# Substitutions in a nanobody designed against an Actinomycetes tail terminator

Target, the Actinomycetes tail terminator (possibly a single domain of it): MNLAAVMDEVGSKLEKVPGLRVRAYNADSVAPPAAIVLLPEEITYDETYARGSDSMTLIVDVLVGKASDRASRTTLAEYADGSGVKSIKRTVDNSDSNRYRSCDTVTVRKCEFPVASMGGIEYLMASFHVDITGPGA

Starting nanobody, numbered sequentially rather than by an antibody scheme: EVQLVESGGGLVQAGESLRLSCAASGSSAPIITMGWYRQPPGKQREGVAAIYSFGLKFYAESVKGRFAISKANAKNTVYLQMNSLRPEDTAVYYCKVRTTEAIYWGQGTQVTVSS

Predicted starting complex, target first:
């Protein structure tokens, strides 16, 4: 399973979410609403032989906007919903109509809502745990 | 290549405070996040707090309002101020640094909170 290709393909799916900016940050700034696809903490290799199945959990952090903005609360709920045009899970999960070239299965299993702040201002954030399986090397 | 040096752990009583620090050194790709995970006795490692390079801080709900993360950019150092400590905060605390290329873990520092 090619980690970089999988991360890029997840990013491409996220780009289809209306209003969501993928990788809209640099060392000093971020442009919400922003999705950030992070390296997994580990990759689990099934086999020592050439054709095993690999698995990993990607983290997708979504910085929605300032907590004081009423639109931010609505948008957070839309991103976290299991369905709808802005649903991260619906947009990212693989299905017959949403296939991946770089891996076999993609499932958003968990969404957390960490307490977030920047410059002393509270922000709304969702952290998605994306379970991925794919062919071994 | 990145080496992490943690310090600041120890034994304290409930209600007291501790400050953890972690210094990152070595040649590496740009840092994306720095933060802290903890492993309570007999339990899985869990996220505590992290800070993005652009300044966004985030916390687990269980430490909200009690812990504060900060960084000193010139030193590639992250700090965790832990206030109002409770016995359930007892764990080995691990520094974690995520770069554009890899994730690095510290060796851990023990924090023990007695009742």
């Amino acid at each position: 399973m090619n980690l970089a290709a999988v991360m890029d393909e997840v990013g491409s799916k996220l780009e289809k979410v209306p209003g969501l900016r993928v990788r809209a940050y640099n060392a000093d700034s971020v442009a919400p609403p922003a999705a950030i696809v992070l390296l997994p903490e580990e990759i689990t290799y099934d086999e020592t032989y050439a054709r095993g199945s690999d698995s990993m959990t990607l983290i997708v952090d979504v910085l929605v906007g300032k907590a004081s903005d009423r639109a931010s609360r609505t948008t957070l709920a839309e991103y976290a919903d299991g369905s709808g045009v802005k649903s991260i899970k619906r947009t990212v999960d693989n299905s017959d109509s949403n296939r991946y070239r770089s891996c076999d299965t993609v499932t958003v299993r968990k969404c957390e809502f960490p307490v977030a702040s920047m410059g002393g201002i509270e922000y709304l954030m969702a952290s998605f745990h994306v379970d991925i399986t794919g062919p071994g090397a | 290549e990145v080496q992490l040096v943690e310090s600041g752990g120890g034994l304290v009583q409930a209600g007291e405070s501790l400050r953890l620090s972690c210094a990152a050194s070595g040649s590496s790709a740009p840092i994306i996040t720095m933060g802290w995970y903890r492993q309570p006795p007999g339990k899985q490692r869990e996220g505590v707090a992290a800070i993005y390079s652009f300044g966004l801080k985030f916390y687990a709900e269980s430490v909200k309002g009690r812990f504060a993360i900060s960084k000193a950019n010139a030193k590639n150092t992250v700090y965790l101020q832990m206030n109002s400590l409770r016995p359930e905060d007892t764990a080995v605390y691990y520094c974690k640094v995520r770069t554009t290329e890899a994730i690095y873990w510290g060796q851990g520092t023990q924090v023990t909170v007695s009742s």

All structures and binding outcomes described here were computed, and none was tested by experiment.

Round 1. Changing nanobody threonine 33 to serine, arginine 98 to tryptophan and threonine 99 to glutamate greatly loosened the predicted grip relative to the starting design, which served as the reference. In CDR3, Arg98 had rested on target Leu38 and hydrogen-bonded to the backbone of target Leu39, while Thr99 and CDR1 Thr33 had made little contact. The variant could not be placed reliably, so no single cause was identifiable.

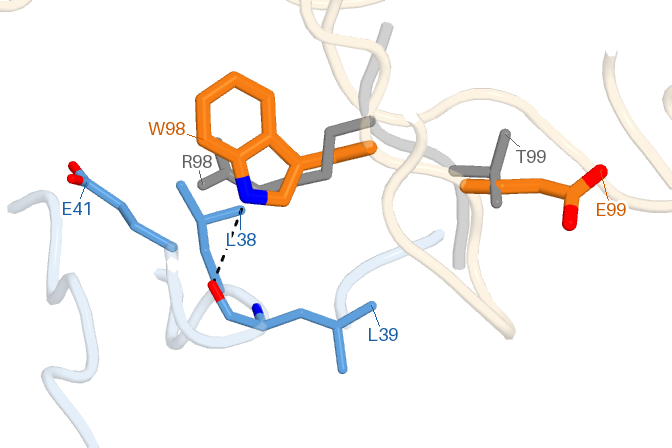
Arginine 98 to tryptophan and threonine 99 to glutamate near target Leu38, Leu39 and Glu41, with old side chains gray, new ones orange and target residues blue. Here and below, any dashes link polar atoms that lie close in one sampled model; the discussion ignores those that don't recur across predictions.

Round 2. With tyrosine 52 to histidine, glycine 55 to arginine and arginine 98 to asparagine applied, predicted binding was sharply reduced. In CDR2, Tyr52 had lain against target Ile36 and hydrogen-bonded to target Asp61, while Gly55 had grazed target Ser117 and Met118. No dependable pose emerged. Histidine may have been too short to serve both partners of the tyrosine.

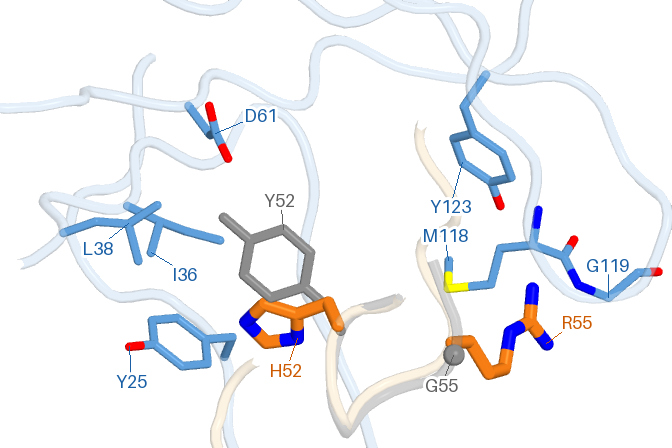
Tyrosine 52 to histidine and glycine 55 to arginine, overlaid on the reference pose near target Ile36, Asp61 and Met118.

Round 3. The outcome of tyrosine 52 to valine, leucine 56 to tyrosine and arginine 98 to aspartate was a large loss of predicted binding. CDR2 Leu56 had fitted against target Leu63, Ser117, Met118 and Tyr123, a mostly hydrophobic patch that an aromatic ring might crowd. Valine also lacked a hydroxyl for target Asp61. The variant's position remained uncertain.

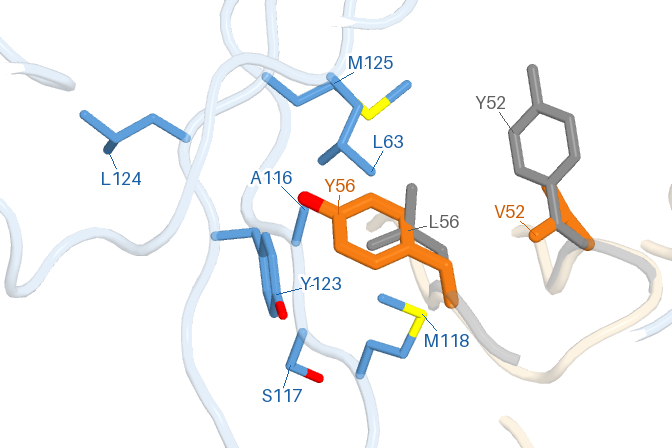
Leucine 56 to tyrosine and tyrosine 52 to valine, overlaid on the reference pose near target Leu63, Met118 and Tyr123.

Round 4. When phenylalanine 58 to histidine and tyrosine 59 to threonine were introduced in CDR2, the computed verdict was improvement. His58 retained the contacts of phenylalanine with target Pro114, Ala116 and Met125. Thr59 kept the main-chain hydrogen bond to target Val115, which required no particular side chain. These unchanged contacts did not explain the gain. The variant became the reference.

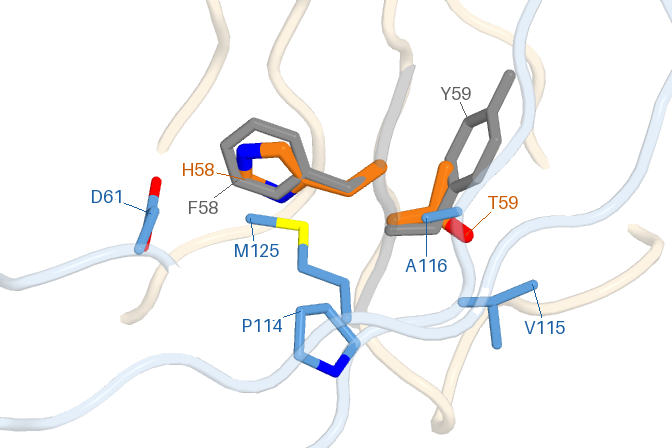
Phenylalanine 58 to histidine and tyrosine 59 to threonine beside target Pro114, Val115, Ala116 and Met125.

Round 5. The variant combining isoleucine 32 to threonine, leucine 56 to tyrosine and lysine 57 to tyrosine was predicted to bind far worse. CDR1 Ile32 had only brushed target Tyr25 and Leu38, whereas Leu56 had nestled against target Leu63 and Met118, and Lys57 had paired its backbone with target Ser117. No credible complex resulted, perhaps because two adjacent rings disturbed this pairing.

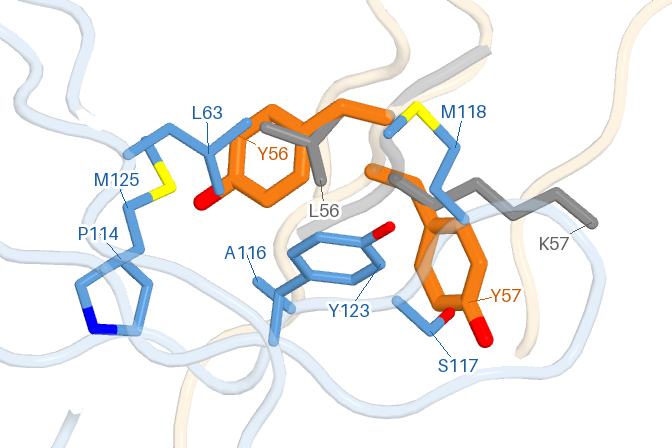
Leucine 56 to tyrosine and lysine 57 to tyrosine, overlaid on the reference pose near target Leu63, Ser117 and Met118.

Round 6. With leucine 56 to tyrosine and lysine 57 to leucine, the modelled grip slackened greatly, and the nanobody again found no settled position. Tyr56 had now accompanied three large losses. This suggested a poor fit against target Leu63 and Met118, although the substitution was never tested alone.

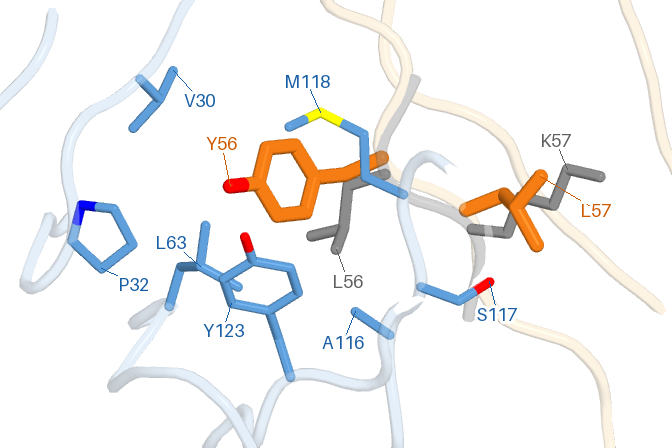
Leucine 56 to tyrosine and lysine 57 to leucine near target Leu63, Ser117, Met118 and Tyr123.

Round 7. With glycine 55 to asparagine and histidine 58 to tryptophan applied, expected binding was much reduced, and no trustworthy pose remained. The surface formed by target Pro114, Ala116 and Met125 had accepted two different single rings, but an indole may have been too large. Alternatively, CDR2 may have needed the backbone freedom of Gly55.

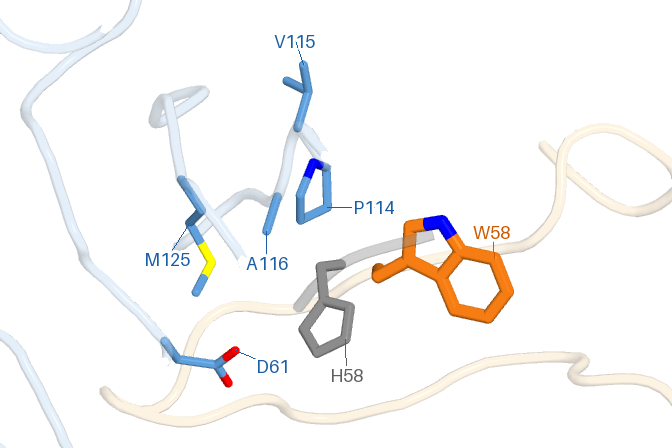
Histidine 58 to tryptophan beside target Pro114, Ala116 and Met125.

Round 8. The outcome of lysine 57 to glutamate, arginine 98 to tryptophan and isoleucine 103 to alanine was a gain in predicted binding. Trp98 covered both target Leu38 and Leu39 and retained the hydrogen bond to the latter's backbone, plausibly because a broad indole suited two leucines. Glu57 preserved the main-chain bond to target Ser117. CDR3 Ala103 still touched target Leu39 but no longer reached Glu41. Elsewhere, nanobody Ile32, Thr33 and Tyr52 gained packing against target Tyr25, Leu38 and Asp61, respectively, while nanobody Lys96 lost its salt bridge to target Glu41. No substitution could be credited individually, and all three passed into the new reference.

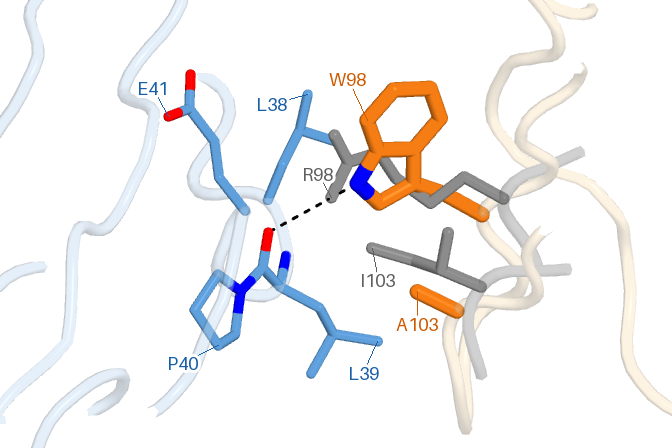
Arginine 98 to tryptophan and isoleucine 103 to alanine beside target Leu38, Leu39 and Glu41.

Round 9. When tyrosine 52 to asparagine, histidine 58 to leucine and glutamate 101 to tryptophan were introduced, the computed verdict was severe impairment. CDR3 Glu101 had scarcely reached target Leu39, so the rings removed from target Ile36 and Pro114 seemed the likelier causes. Without a reliable pose, this could not be checked.

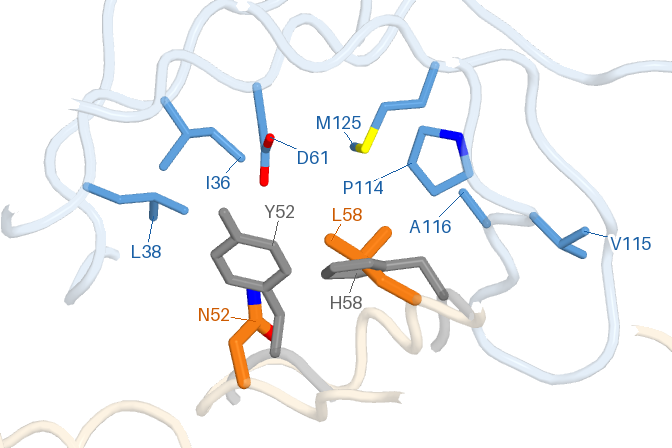
Histidine 58 to leucine and tyrosine 52 to asparagine near target Ile36, Asp61, Pro114 and Met125.

Round 10. The variant carrying phenylalanine 54 to valine and threonine 59 to alanine was predicted to bind much worse. CDR2 Phe54 had contacted target Tyr25, Asp28, Ser29, Val30 and Ile36, with a main-chain bond to Ala27. Val54 reached only target Ser29. Nanobody Ser53 also lost its hydrogen bond to target Ala27, and Thr33 and Tyr52 lost some packing, although nanobody Trp105 gained a hold on target Glu41. Because Ala59 kept its backbone bond to target Val115, the missing phenyl ring was the more probable cause.

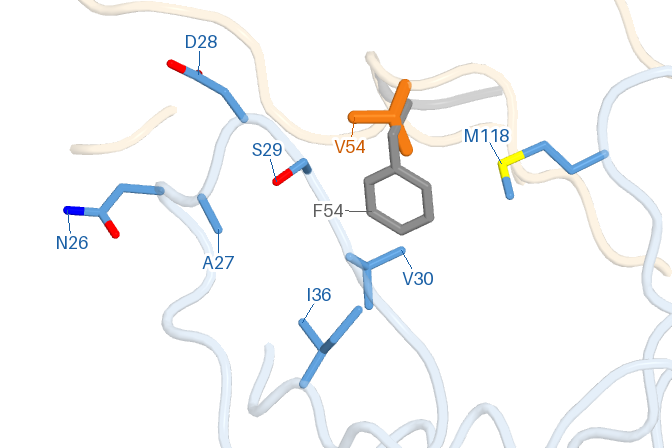
Phenylalanine 54 to valine beside target Ala27, Asp28, Ser29, Val30 and Ile36.

Round 11. With isoleucine 32 to phenylalanine, tyrosine 52 to isoleucine and threonine 59 to isoleucine, the predicted grip loosened drastically. Ile52 offered no hydrogen-bonding group to target Asp61, and Phe32 may have crowded target Tyr25. The variant's placement was too uncertain to distinguish these possibilities.

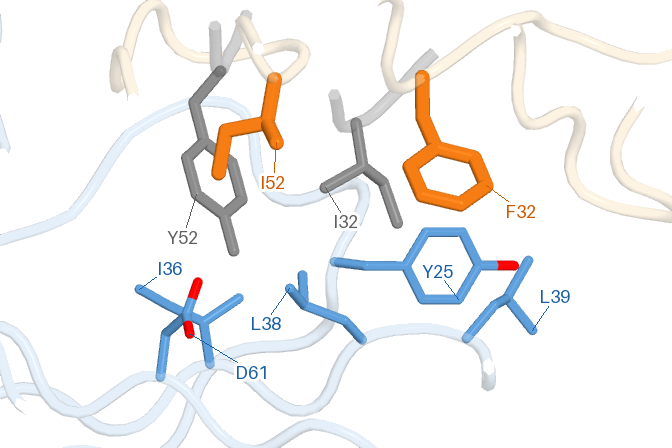
Isoleucine 32 to phenylalanine and tyrosine 52 to isoleucine near target Tyr25, Ile36 and Asp61.

Round 12. With tyrosine 52 to phenylalanine, phenylalanine 54 to serine and threonine 99 to alanine applied, modelled binding fell steeply, leaving no convincing pose. Thr99 had been peripheral. The other substitutions removed both the hydroxyl directed at target Asp61 and the ring lying along the target loop from Tyr25 to Val30, and either might have sufficed.

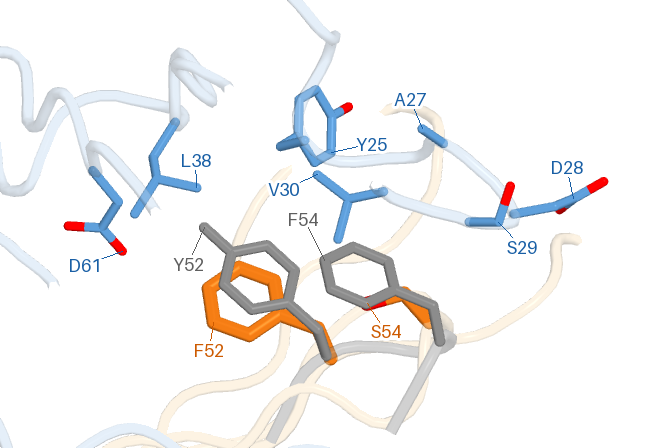
Phenylalanine 54 to serine and tyrosine 52 to phenylalanine near target Tyr25, Ser29, Val30 and Asp61.

Round 13. The outcome of glutamate 57 to lysine and histidine 58 to alanine was a loss of predicted binding. Lys57 maintained the backbone bond to target Ser117. Ala58 still met target Pro114 and Met125 but no longer Ala116, consistent with a ring filling this site better. Nanobody Thr33, Ser53 and Leu56 also lost interactions with target Leu38, Ala27 and Tyr123, respectively. Any effect of the charge reversal could not be separated out.

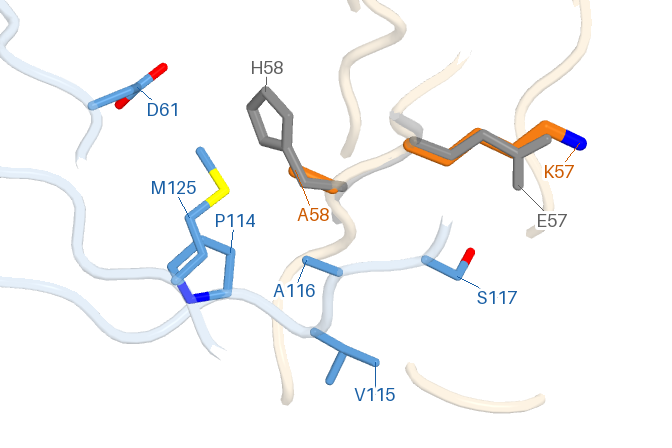
Histidine 58 to alanine and glutamate 57 to lysine beside target Pro114, Ala116, Ser117 and Met125.

Round 14. When tyrosine 52 to phenylalanine and serine 53 to leucine were introduced, the computed verdict was major impairment, with no well-defined complex. CDR2 Ser53 had sat against target Ala27 and hydrogen-bonded to its backbone, where leucine may have been too bulky. Phe52 retained a ring but could not donate a hydrogen bond to target Asp61.

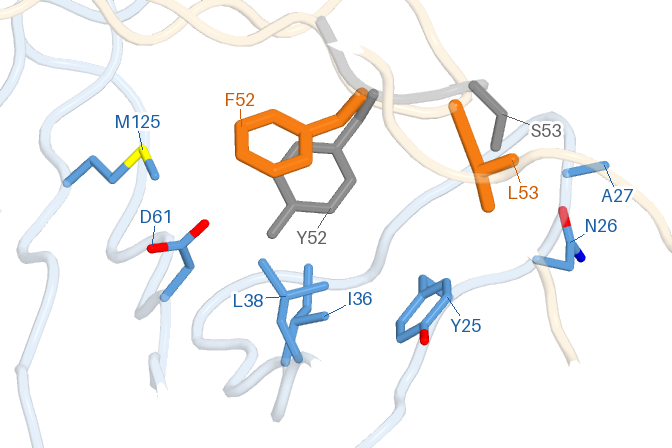
Serine 53 to leucine and tyrosine 52 to phenylalanine, overlaid on the reference pose near target Ala27, Ile36 and Asp61.

Round 15. The variant with isoleucine 32 to leucine and tyrosine 52 to asparagine was expected to bind far worse and could not be positioned with confidence. The exchange beside target Tyr25 was conservative, which pointed toward position 52. Asparagine, although polar, probably could not span target Ile36 and Asp61.

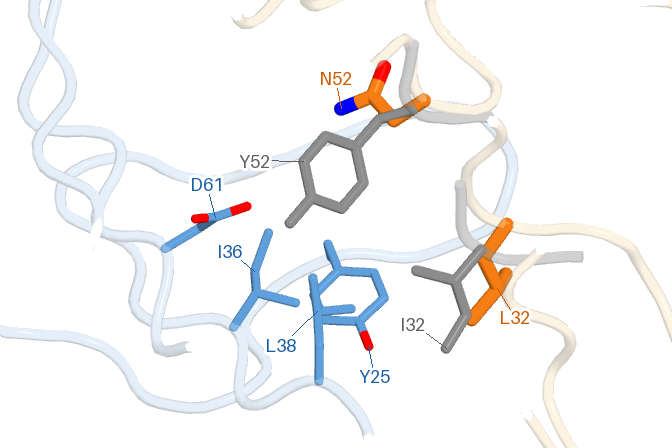
Isoleucine 32 to leucine and tyrosine 52 to asparagine, overlaid on the reference pose near target Tyr25, Ile36 and Asp61.

Round 16. With isoleucine 32 to valine, threonine 33 to serine and threonine 99 to glutamate, the predicted grip tightened, and the variant became the reference. Val32 stayed against target Tyr25, Ser33 gave up the contact with target Leu38, and Glu99 remained at the fringe of target Leu39. The contacts did not account for the gain. This design contained all three substitutions from round 1, so their effect evidently depended on the surrounding sequence.

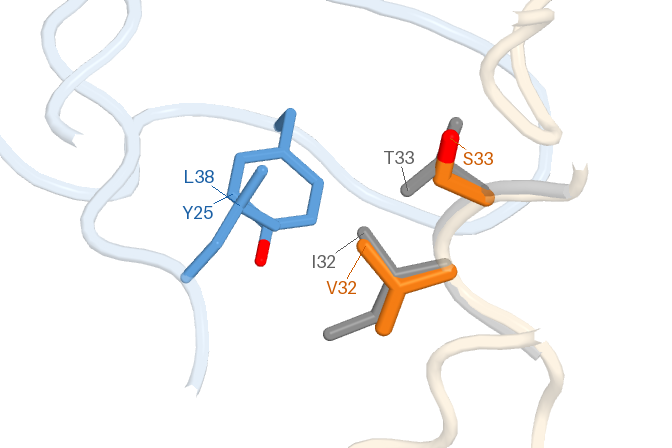
Isoleucine 32 to valine and threonine 33 to serine near target Tyr25 and Leu38.

The best design combined the substitutions of rounds 4, 8 and 16. Its interface was modelled with confidence, and its predicted binding far exceeded that of the start.

Final nanobody: EVQLVESGGGLVQAGESLRLSCAASGSSAPIVSMGWYRQPPGKQREGVAAIYSFGLEHTAESVKGRFAISKANAKNTVYLQMNSLRPEDTAVYYCKVWETEAAYWGQGTQVTVSS

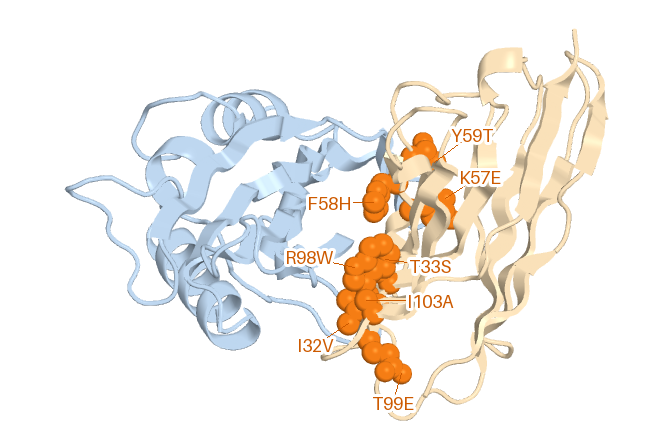
The final complex, with the target pale blue, the nanobody pale orange and side chains differing from the start as orange spheres.

The predictions favored an interface carried mainly by CDR2: tyrosine at 52 for target Ile36 and Asp61, small serine at 53 beside target Ala27, phenylalanine at 54 along the target's Tyr25 to Val30 loop, leucine at 56 against target Leu63, Met118 and Tyr123, and a single ring, histidine in the best design, at 58 over target Pro114, Ala116 and Met125. Positions 57 and 59 bonded to target Ser117 and Val115 through the backbone and allowed some side-chain variation. Supporting contacts came from Val32 on target Tyr25, Trp98 on target Leu38 and Leu39, Ala103 on target Leu39, and framework Tyr37 and Lys64 on target Glu41 and Val115, respectively. Although substitutions were never tested singly, the predictions argued against replacing Tyr52 or Gly55, shrinking Phe54, placing tyrosine at 56, or putting tryptophan, leucine or alanine at 58.